# Mutating a nanobody against a head-tail adaptor protein

The target was the head-tail adaptor protein from Clostridiaceae.

Target sequence: MKGNEYYKKYIEKLINANPTDITIKRQVKTDDGYGGETVTTTSHSIKGHLYSKKTVRELLDISGQRTAFAAVAAEKLLCLPTEDIEEGDTFTVENRKYKVSLVKNYLDICQQIELTVIKT

Starting nanobody, numbered sequentially rather than by an antibody scheme: QVQLQESGGGLVQAGGSLRLSCAASGNISKFLRIGWYRQAPGKEREFVAGIILEFPFYADSVKGRFTISRDNAKNTVYLQMNSLKPEDTAVYYCAAQYEDDYYEYWGQGTQVTVSS

A model of the two together, with the target as the first chain:
Amino acid sequence: MKGNEYYKKYIEKLINANPTDITIKRQVKTDDGYGGETVTTTSHSIKGHLYSKKTVRELLDISGQRTAFAAVAAEKLLCLPTEDIEEGDTFTVENRKYKVSLVKNYLDICQQIELTVIKT
Amino acid sequence: QVQLQESGGGLVQAGGSLRLSCAASGNISKFLRIGWYRQAPGKEREFVAGIILEFPFYADSVKGRFTISRDNAKNTVYLQMNSLKPEDTAVYYCAAQYEDDYYEYWGQGTQVTVSS
């Protein structure tokens, strides 16, 4: 068995043990034939694992010398490579609205999704 | 072009503990995955424990006894092995893969021997 296949199966198990069912909302713009645009919102469901990641960053001055450390928390979604998710997609979980800011593809193993919380 | 160096193996009595280290010459924060495999004499190499992105996972045979962790500042991954059993006797290998590279890097291995 290739190493990637083993890790892909583990990612699937992780998601299924800690699932978040997500309704993706996606805006599709289509020419109306008259110089304007029609905006349609489509929706579809995906499954993933919604989580928070803390990152400790060194804060540097202009000379590159370390001046401080900062902890940065980011909310992320882990999903299988077959899930249909794109930058600009939005969804709501537990009354918090998210926008997909970046989709990182990791070979054929998984997608890691960076999210922005949208203020209401 | 990444070199992985295991250390911390040795002889230990059943029920004892060891901590393995895997020091990397490359930046481990760029690894898609890094983990541990083992091979006992006459057996095929088997997965023990790994980290993919920020998620640790374990083979069923070691769950609850082994803990994998990583220290990005030291470019090192650790395997804490508790409640060791004679069947844990093997050469333990560290292996890693970068997030954008299908090539898999392997260490030379470290011997763990658990006496009954």

Every structure and outcome here came from computational prediction, and none was measured in an assay.

## Round 1: R33Y

The binder with R33Y was predicted to bind the target more avidly than the starting design. In CDR1, R33 had rested against target G3 and Y7 and made a hydrogen bond to Y7. The tyrosine kept only the packing against Y7. Nearby, binder F47 gained target Y10, and binder F57 moved from target Y6 and Y7 to I11 and L14.

An aromatic ring may have suited this tyrosine-rich helix better than a flexible, charged side chain. R33Y was carried forward as the running best.

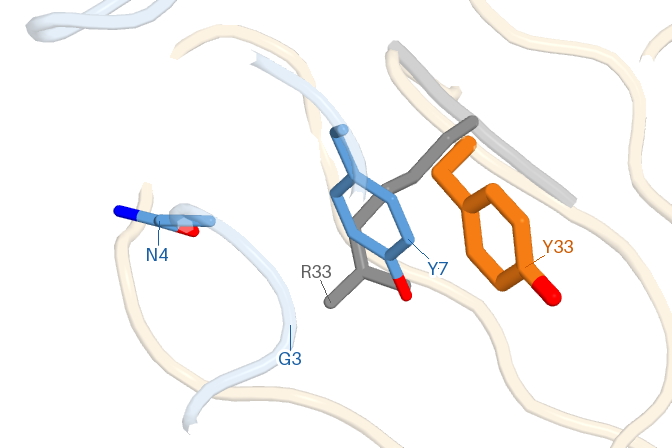
R33Y beside target G3, N4 and Y7, with the old side chain in gray, the new one in orange and target residues in blue. Each close-up shows one of several predicted models, with close polar atoms joined by dashes; some don't hold up in repeat predictions, and the text doesn't count them.

## Round 2: E99K

After E99K, the binder showed parity in predicted affinity with the running best. In CDR3, E99 had formed a salt bridge with target K104 and leaned on target Y106. Reversing the charge removed the bridge but preserved the Y106 contact.

The bridge was apparently worth little, and either side chain could lay its methylene groups against the ring. The mutation was not kept.

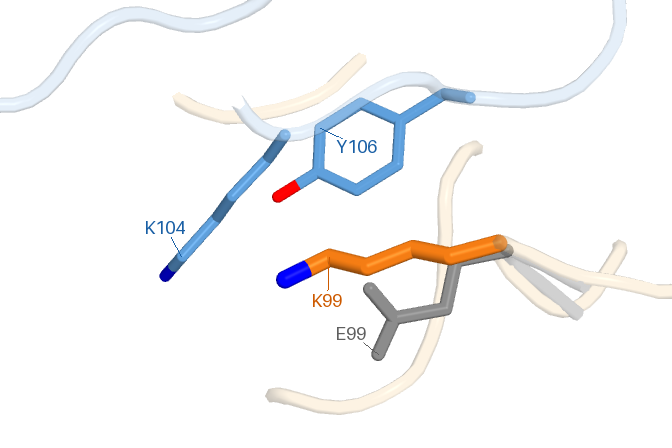
E99K with target K104 and Y106.

## Round 3: I52L/L53F/E99D

With I52L/L53F/E99D swapped in, the modelled binder ended up binding much like the running best. In CDR2, L52 retained target Y7 but traded Y10 and I11 for I109. The larger F53 reached beyond target Y106 to L78, C110 and Q112. Binder D99 lacked the salt bridge to target K104, and binder E54 lost its polar links to target Y51 and K53.

New packing may have offset the losses, though the individual effects could not be separated. The running best stood.

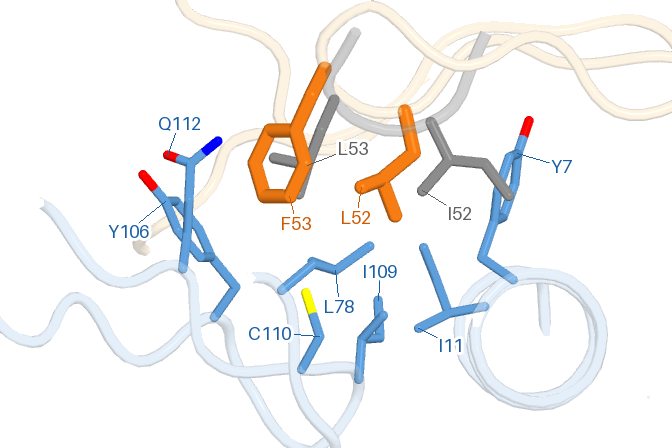
I52L and L53F among target Y7, I11, L78, Y106, I109, C110 and Q112.

## Round 4: I52Y/D100M/E104Y

The predicted interaction between the target and the I52Y/D100M/E104Y variant suffered badly. Binder I52 had nestled among target Y7, Y10 and I11. In CDR3, E104 had hydrogen-bonded to target Y7, while D100 only grazed target L107.

The variant could not be placed reliably on the target, so its contacts were unknown. A bulky tyrosine at position 52 might have crowded the helix, but the other two mutations could also have been responsible. All three were dropped.

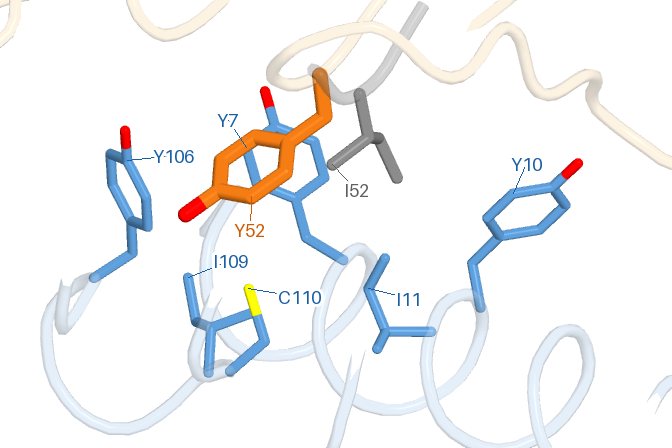
I52Y with target Y7, Y10, I11, Y106, I109 and C110.

## Round 5: F57P

The binder with F57P was a stronger predicted hit than the running best. In CDR2, F57 had covered target Y10, I11 and L14, whereas proline sat against Y7 and Y10. Binder Y33 gained a hydrogen bond to the backbone of target N4, and framework Y37 switched its hydrogen bond from target Y7 to the backbone of G3.

Proline is compact and restricts the backbone, so it may have seated the binder better against the start of the helix. F57P joined R33Y in the running best.

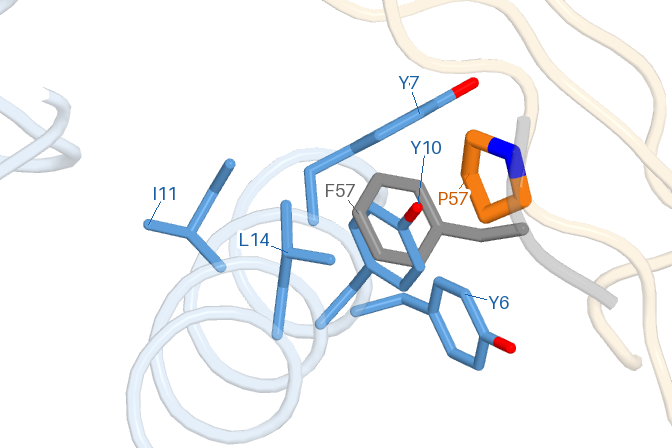
F57P alongside target Y6, Y7, Y10, I11 and L14.

## Round 6: Q97M

The binder with Q97M was expected to bind about as avidly as the running best. In CDR3, Q97 had rested on target L107, which methionine only brushed. Binder E99 and Y102 gained hydrogen bonds to target Y106 and the N105 backbone, respectively, while binder L32 lost target I109.

The contacts seemed to have been redistributed without net benefit, and the mutation was set aside.

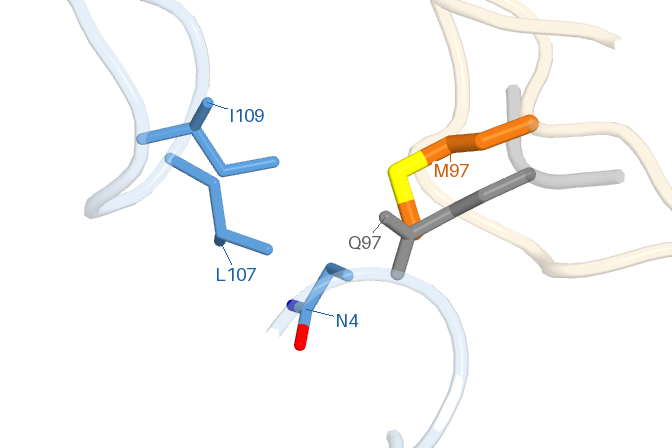
Q97M near target N4, L107 and I109.

## Round 7: D101Y

After D101Y, computed affinity stayed roughly level with the running best. Both aspartate and tyrosine at this CDR3 position merely skimmed target L107, and no other contacts changed.

The ring probably lay too far toward the edge of the interface to bury useful surface. The binder kept D101.

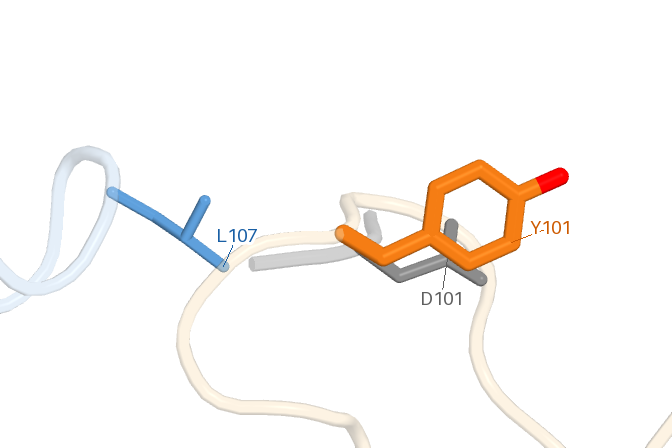
D101Y with target L107.

## Round 8: Y33T/E54M/Q97L

Swapping in Y33T/E54M/Q97L gave a weaker predicted binder. Binder E54 had made salt bridges with target K53 and K76 and hydrogen bonds with Y51 and Q112. Methionine lay against target Y51, K53 and V56 but replaced none of those polar bonds. Binder T33 kept target Y7 and lost N4, and binder L97 made only glancing contacts. Hydrogen bonds from binder Y37 and E104 to the target G3 backbone also disappeared.

Losing polar anchors in two regions plausibly explained the decline, although no single mutation could be blamed. None was retained.

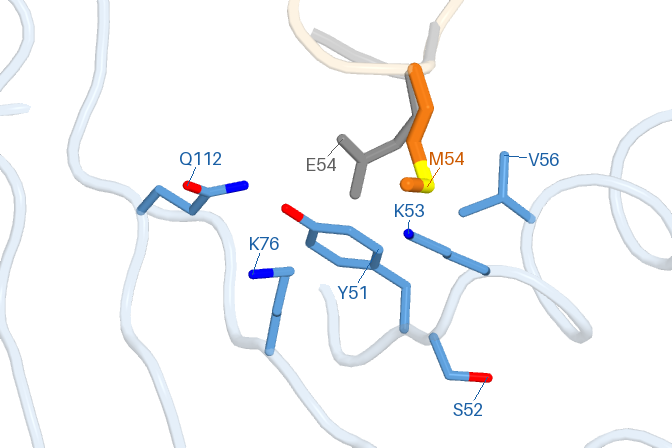
E54M among target Y51, K53, V56, K76 and Q112.

## Round 9: P57L

The modelled interaction between the target and the P57L variant suffered. Leucine kept proline's contacts with target Y7 and Y10 and added Y6, but binder F55 lost its contact with target Y10.

Both leucine and phenylalanine had now fared worse than proline, suggesting that loop shape mattered more here than hydrophobic bulk. P57 stayed.

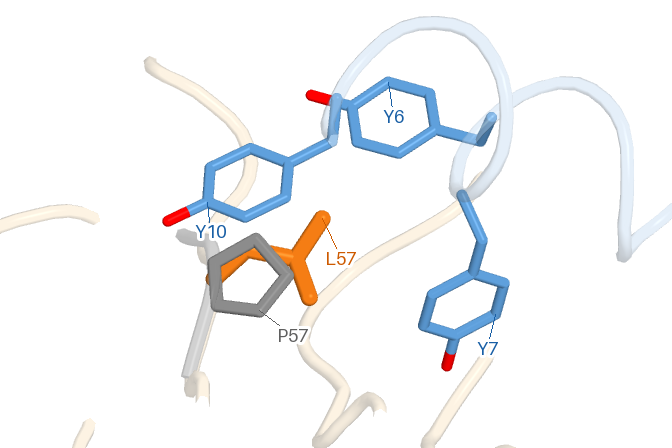
P57L beside target Y6, Y7 and Y10.

## Round 10: L32K

The binder with L32K was predicted to be a hit comparable to the running best. Lysine at this CDR1 position lay against target Y106 and I109, as leucine had. A few contacts appeared elsewhere, including a hydrogen bond from binder Q97 to target N4.

The hydrocarbon stem of lysine presumably stood in for leucine. The running best kept L32.

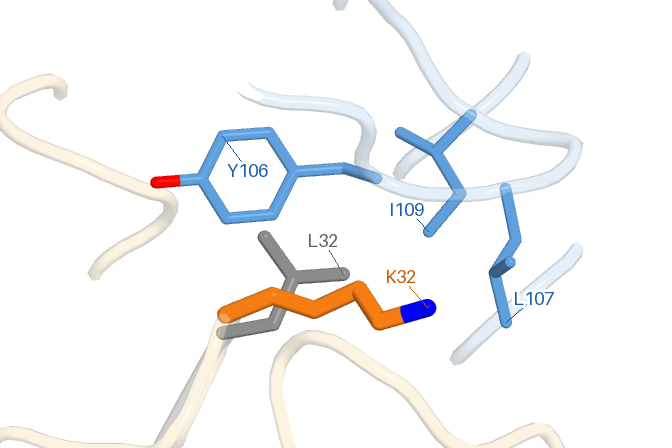
L32K with target Y106, L107 and I109.

## Round 11: F55I

The binder with F55I was predicted to bind far less avidly than the running best. In CDR2, F55 had spanned Y10 and L14 on the target's helix and Y51 and L78 on its strands. Isoleucine reached only Y10. Binder I52 also lost target Y10, and binder E54 lost target Y51.

This single mutation showed that hydrophobicity alone was not enough. The shorter, branched side chain probably could not fill the space occupied by the flat ring, unsettling its neighbours too. It was discarded.

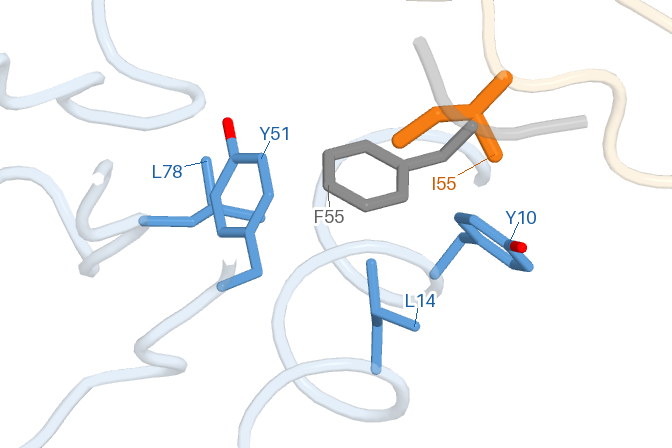
F55I among target Y10, L14, Y51 and L78.

## Round 12: Y33S/F55I/Y102F

After Y33S/F55I/Y102F, the binder showed a large loss in predicted affinity relative to the running best. Binder S33 kept target Y7 but lost N4, and binder I55 scarcely reached target L14 and L78. In CDR3, F102 retained target L107 and added D108. Binder I52 slipped from target Y10 and I11 toward I109.

F55I alone had already been very costly and could have accounted for this result, leaving the other effects unresolved. The set was dropped.

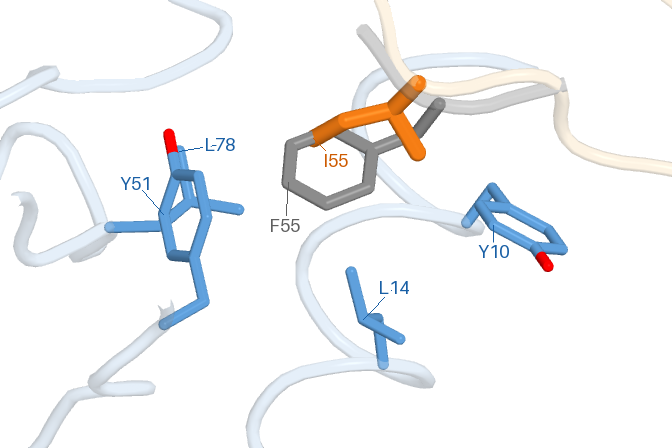
F55I in the triple mutant, with target Y10, L14, Y51 and L78.

## Round 13: Y33H/L53F/Y102A

With Y33H/L53F/Y102A swapped in, the design ended up a much weaker binder in the prediction. Binder H33 touched target Y7 but no longer bonded to N4, and binder A102 lost the contact with target L107. Binder F53 again spread over target L78, Y106, C110 and Q112, while its neighbour E54 lost polar bonds to target Y51, K76 and Q112.

E54 had lost bonds in both variants containing L53F, hinting that the ring disturbed it. Round 3 had come out even, however, so the mutations at 33 and 102 may well have contributed. None was kept.

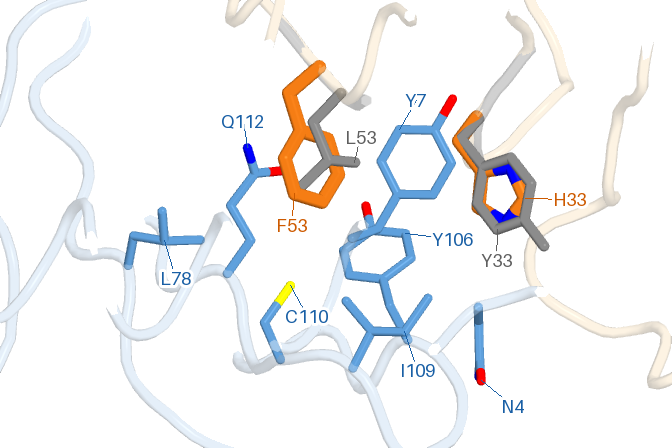
Y33H and L53F with target N4, Y7, L78, Y106, C110 and Q112.

## Round 14: F55M

The computed interaction between the target and the F55M variant suffered. Methionine held on to target Y10 and L14 but missed Y51 and L78, and binder E54 lost contacts with target Y51 and K53.

The penalty was smaller than with isoleucine. A longer, flexible chain seemed to recover the helix side of the site, but only phenylalanine had also engaged the strands. F55 remained.

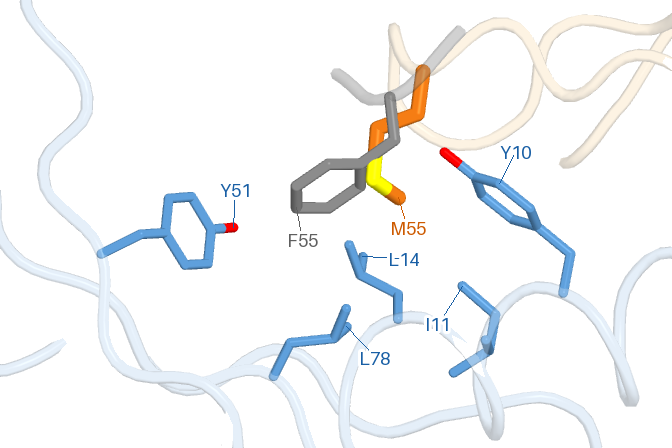
F55M among target Y10, I11, L14, Y51 and L78.

## Round 15: Q97M/E99K/D100K

The binder with Q97M/E99K/D100K came out as a stronger predicted hit than the running best. Binder M97 gave up target L107 and only brushed N4, binder K99 stayed on target Y106, and binder K100 had no stable partner. Binder L32 lost target I109.

These contacts did not explain the gain. Replacing two acidic residues with lysines made CDR3 much less negative, so a longer-range electrostatic effect was possible. Q97M and E99K had each been neutral in earlier rounds, but D100K was never tried alone, so the credit belonged to the combination. All three were carried forward.

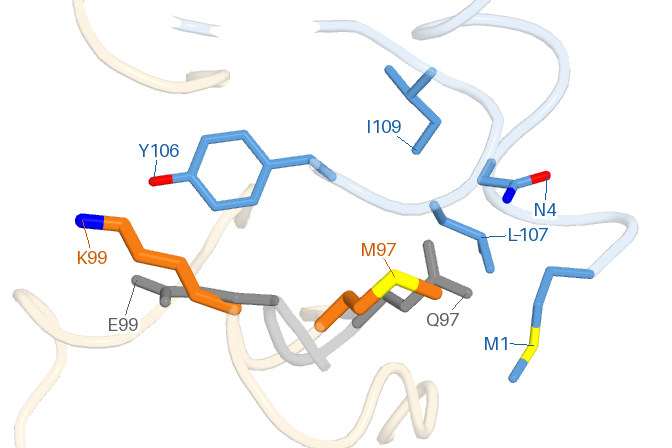
Q97M and E99K near target M1, N4, Y106, L107 and I109.

## Round 16: Y98G

The binder with Y98G was expected to bind about as avidly as the running best. In CDR3, Y98 had made no lasting target contact, and glycine came only just within reach of target L107. Binder L32 regained target I109, binder M97 settled against target N4, and binder Y102 hydrogen-bonded to the target D108 backbone.

The ring appeared dispensable for the interface, but removing it brought no advantage, so Y98 stayed.

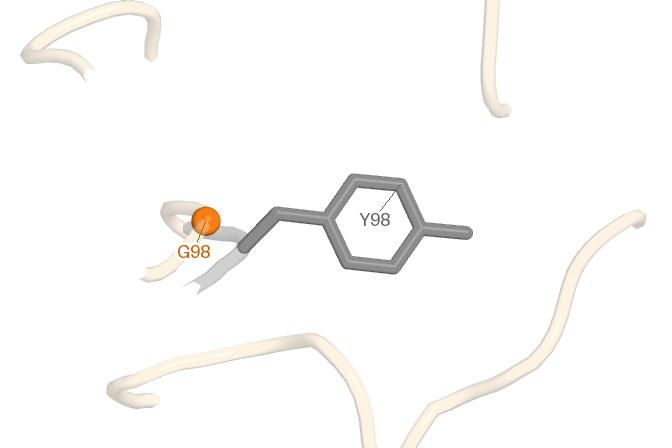
Y98G, with no target residue close enough to be drawn.

## The final design and what the target favored

The best design carried R33Y/F57P/Q97M/E99K/D100K. It was predicted to bind far better than the starting nanobody, with a confidently modelled interface.

Final sequence: QVQLQESGGGLVQAGGSLRLSCAASGNISKFLYIGWYRQAPGKEREFVAGIILEFPPYADSVKGRFTISRDNAKNTVYLQMNSLKPEDTAVYYCAAMYKKDYYEYWGQGTQVTVSS

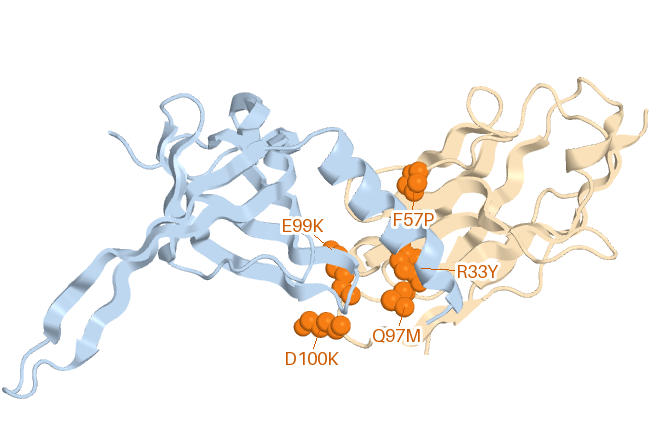
The whole final complex, with the target in pale blue, the binder in pale orange and side chains that differ from the start as orange spheres.

The predictions favored an interface built around CDR2. They preferred phenylalanine at binder position 55, joining target Y10 and L14 on the helix to H49, Y51 and L78 on the strands. Beside it, acidic E54 paired with target K53 and K76, while aliphatic I52 and L53 met the target's helix and Y106, respectively. Support for those three residues was less direct, since they were mutated only in combinations.

Along the helix, the predictions favored proline at binder position 57 and tyrosine at 33, with binder Y33, Y37 and E104 hydrogen-bonding to the target backbone at G3 and N4. In CDR3, Y102 lay against target Y106 and L107, and M97, K99 and K100 were favored as a set. Binder positions 32, 98 and 101 tolerated the one replacement tried at each.

The predictions argued against isoleucine or methionine at binder position 55 and against larger hydrophobic residues at 57. With less certainty about the individual causes, they also disfavored combinations that put tyrosine at 52, removed the charge at 54 or shrank the tyrosine at 33.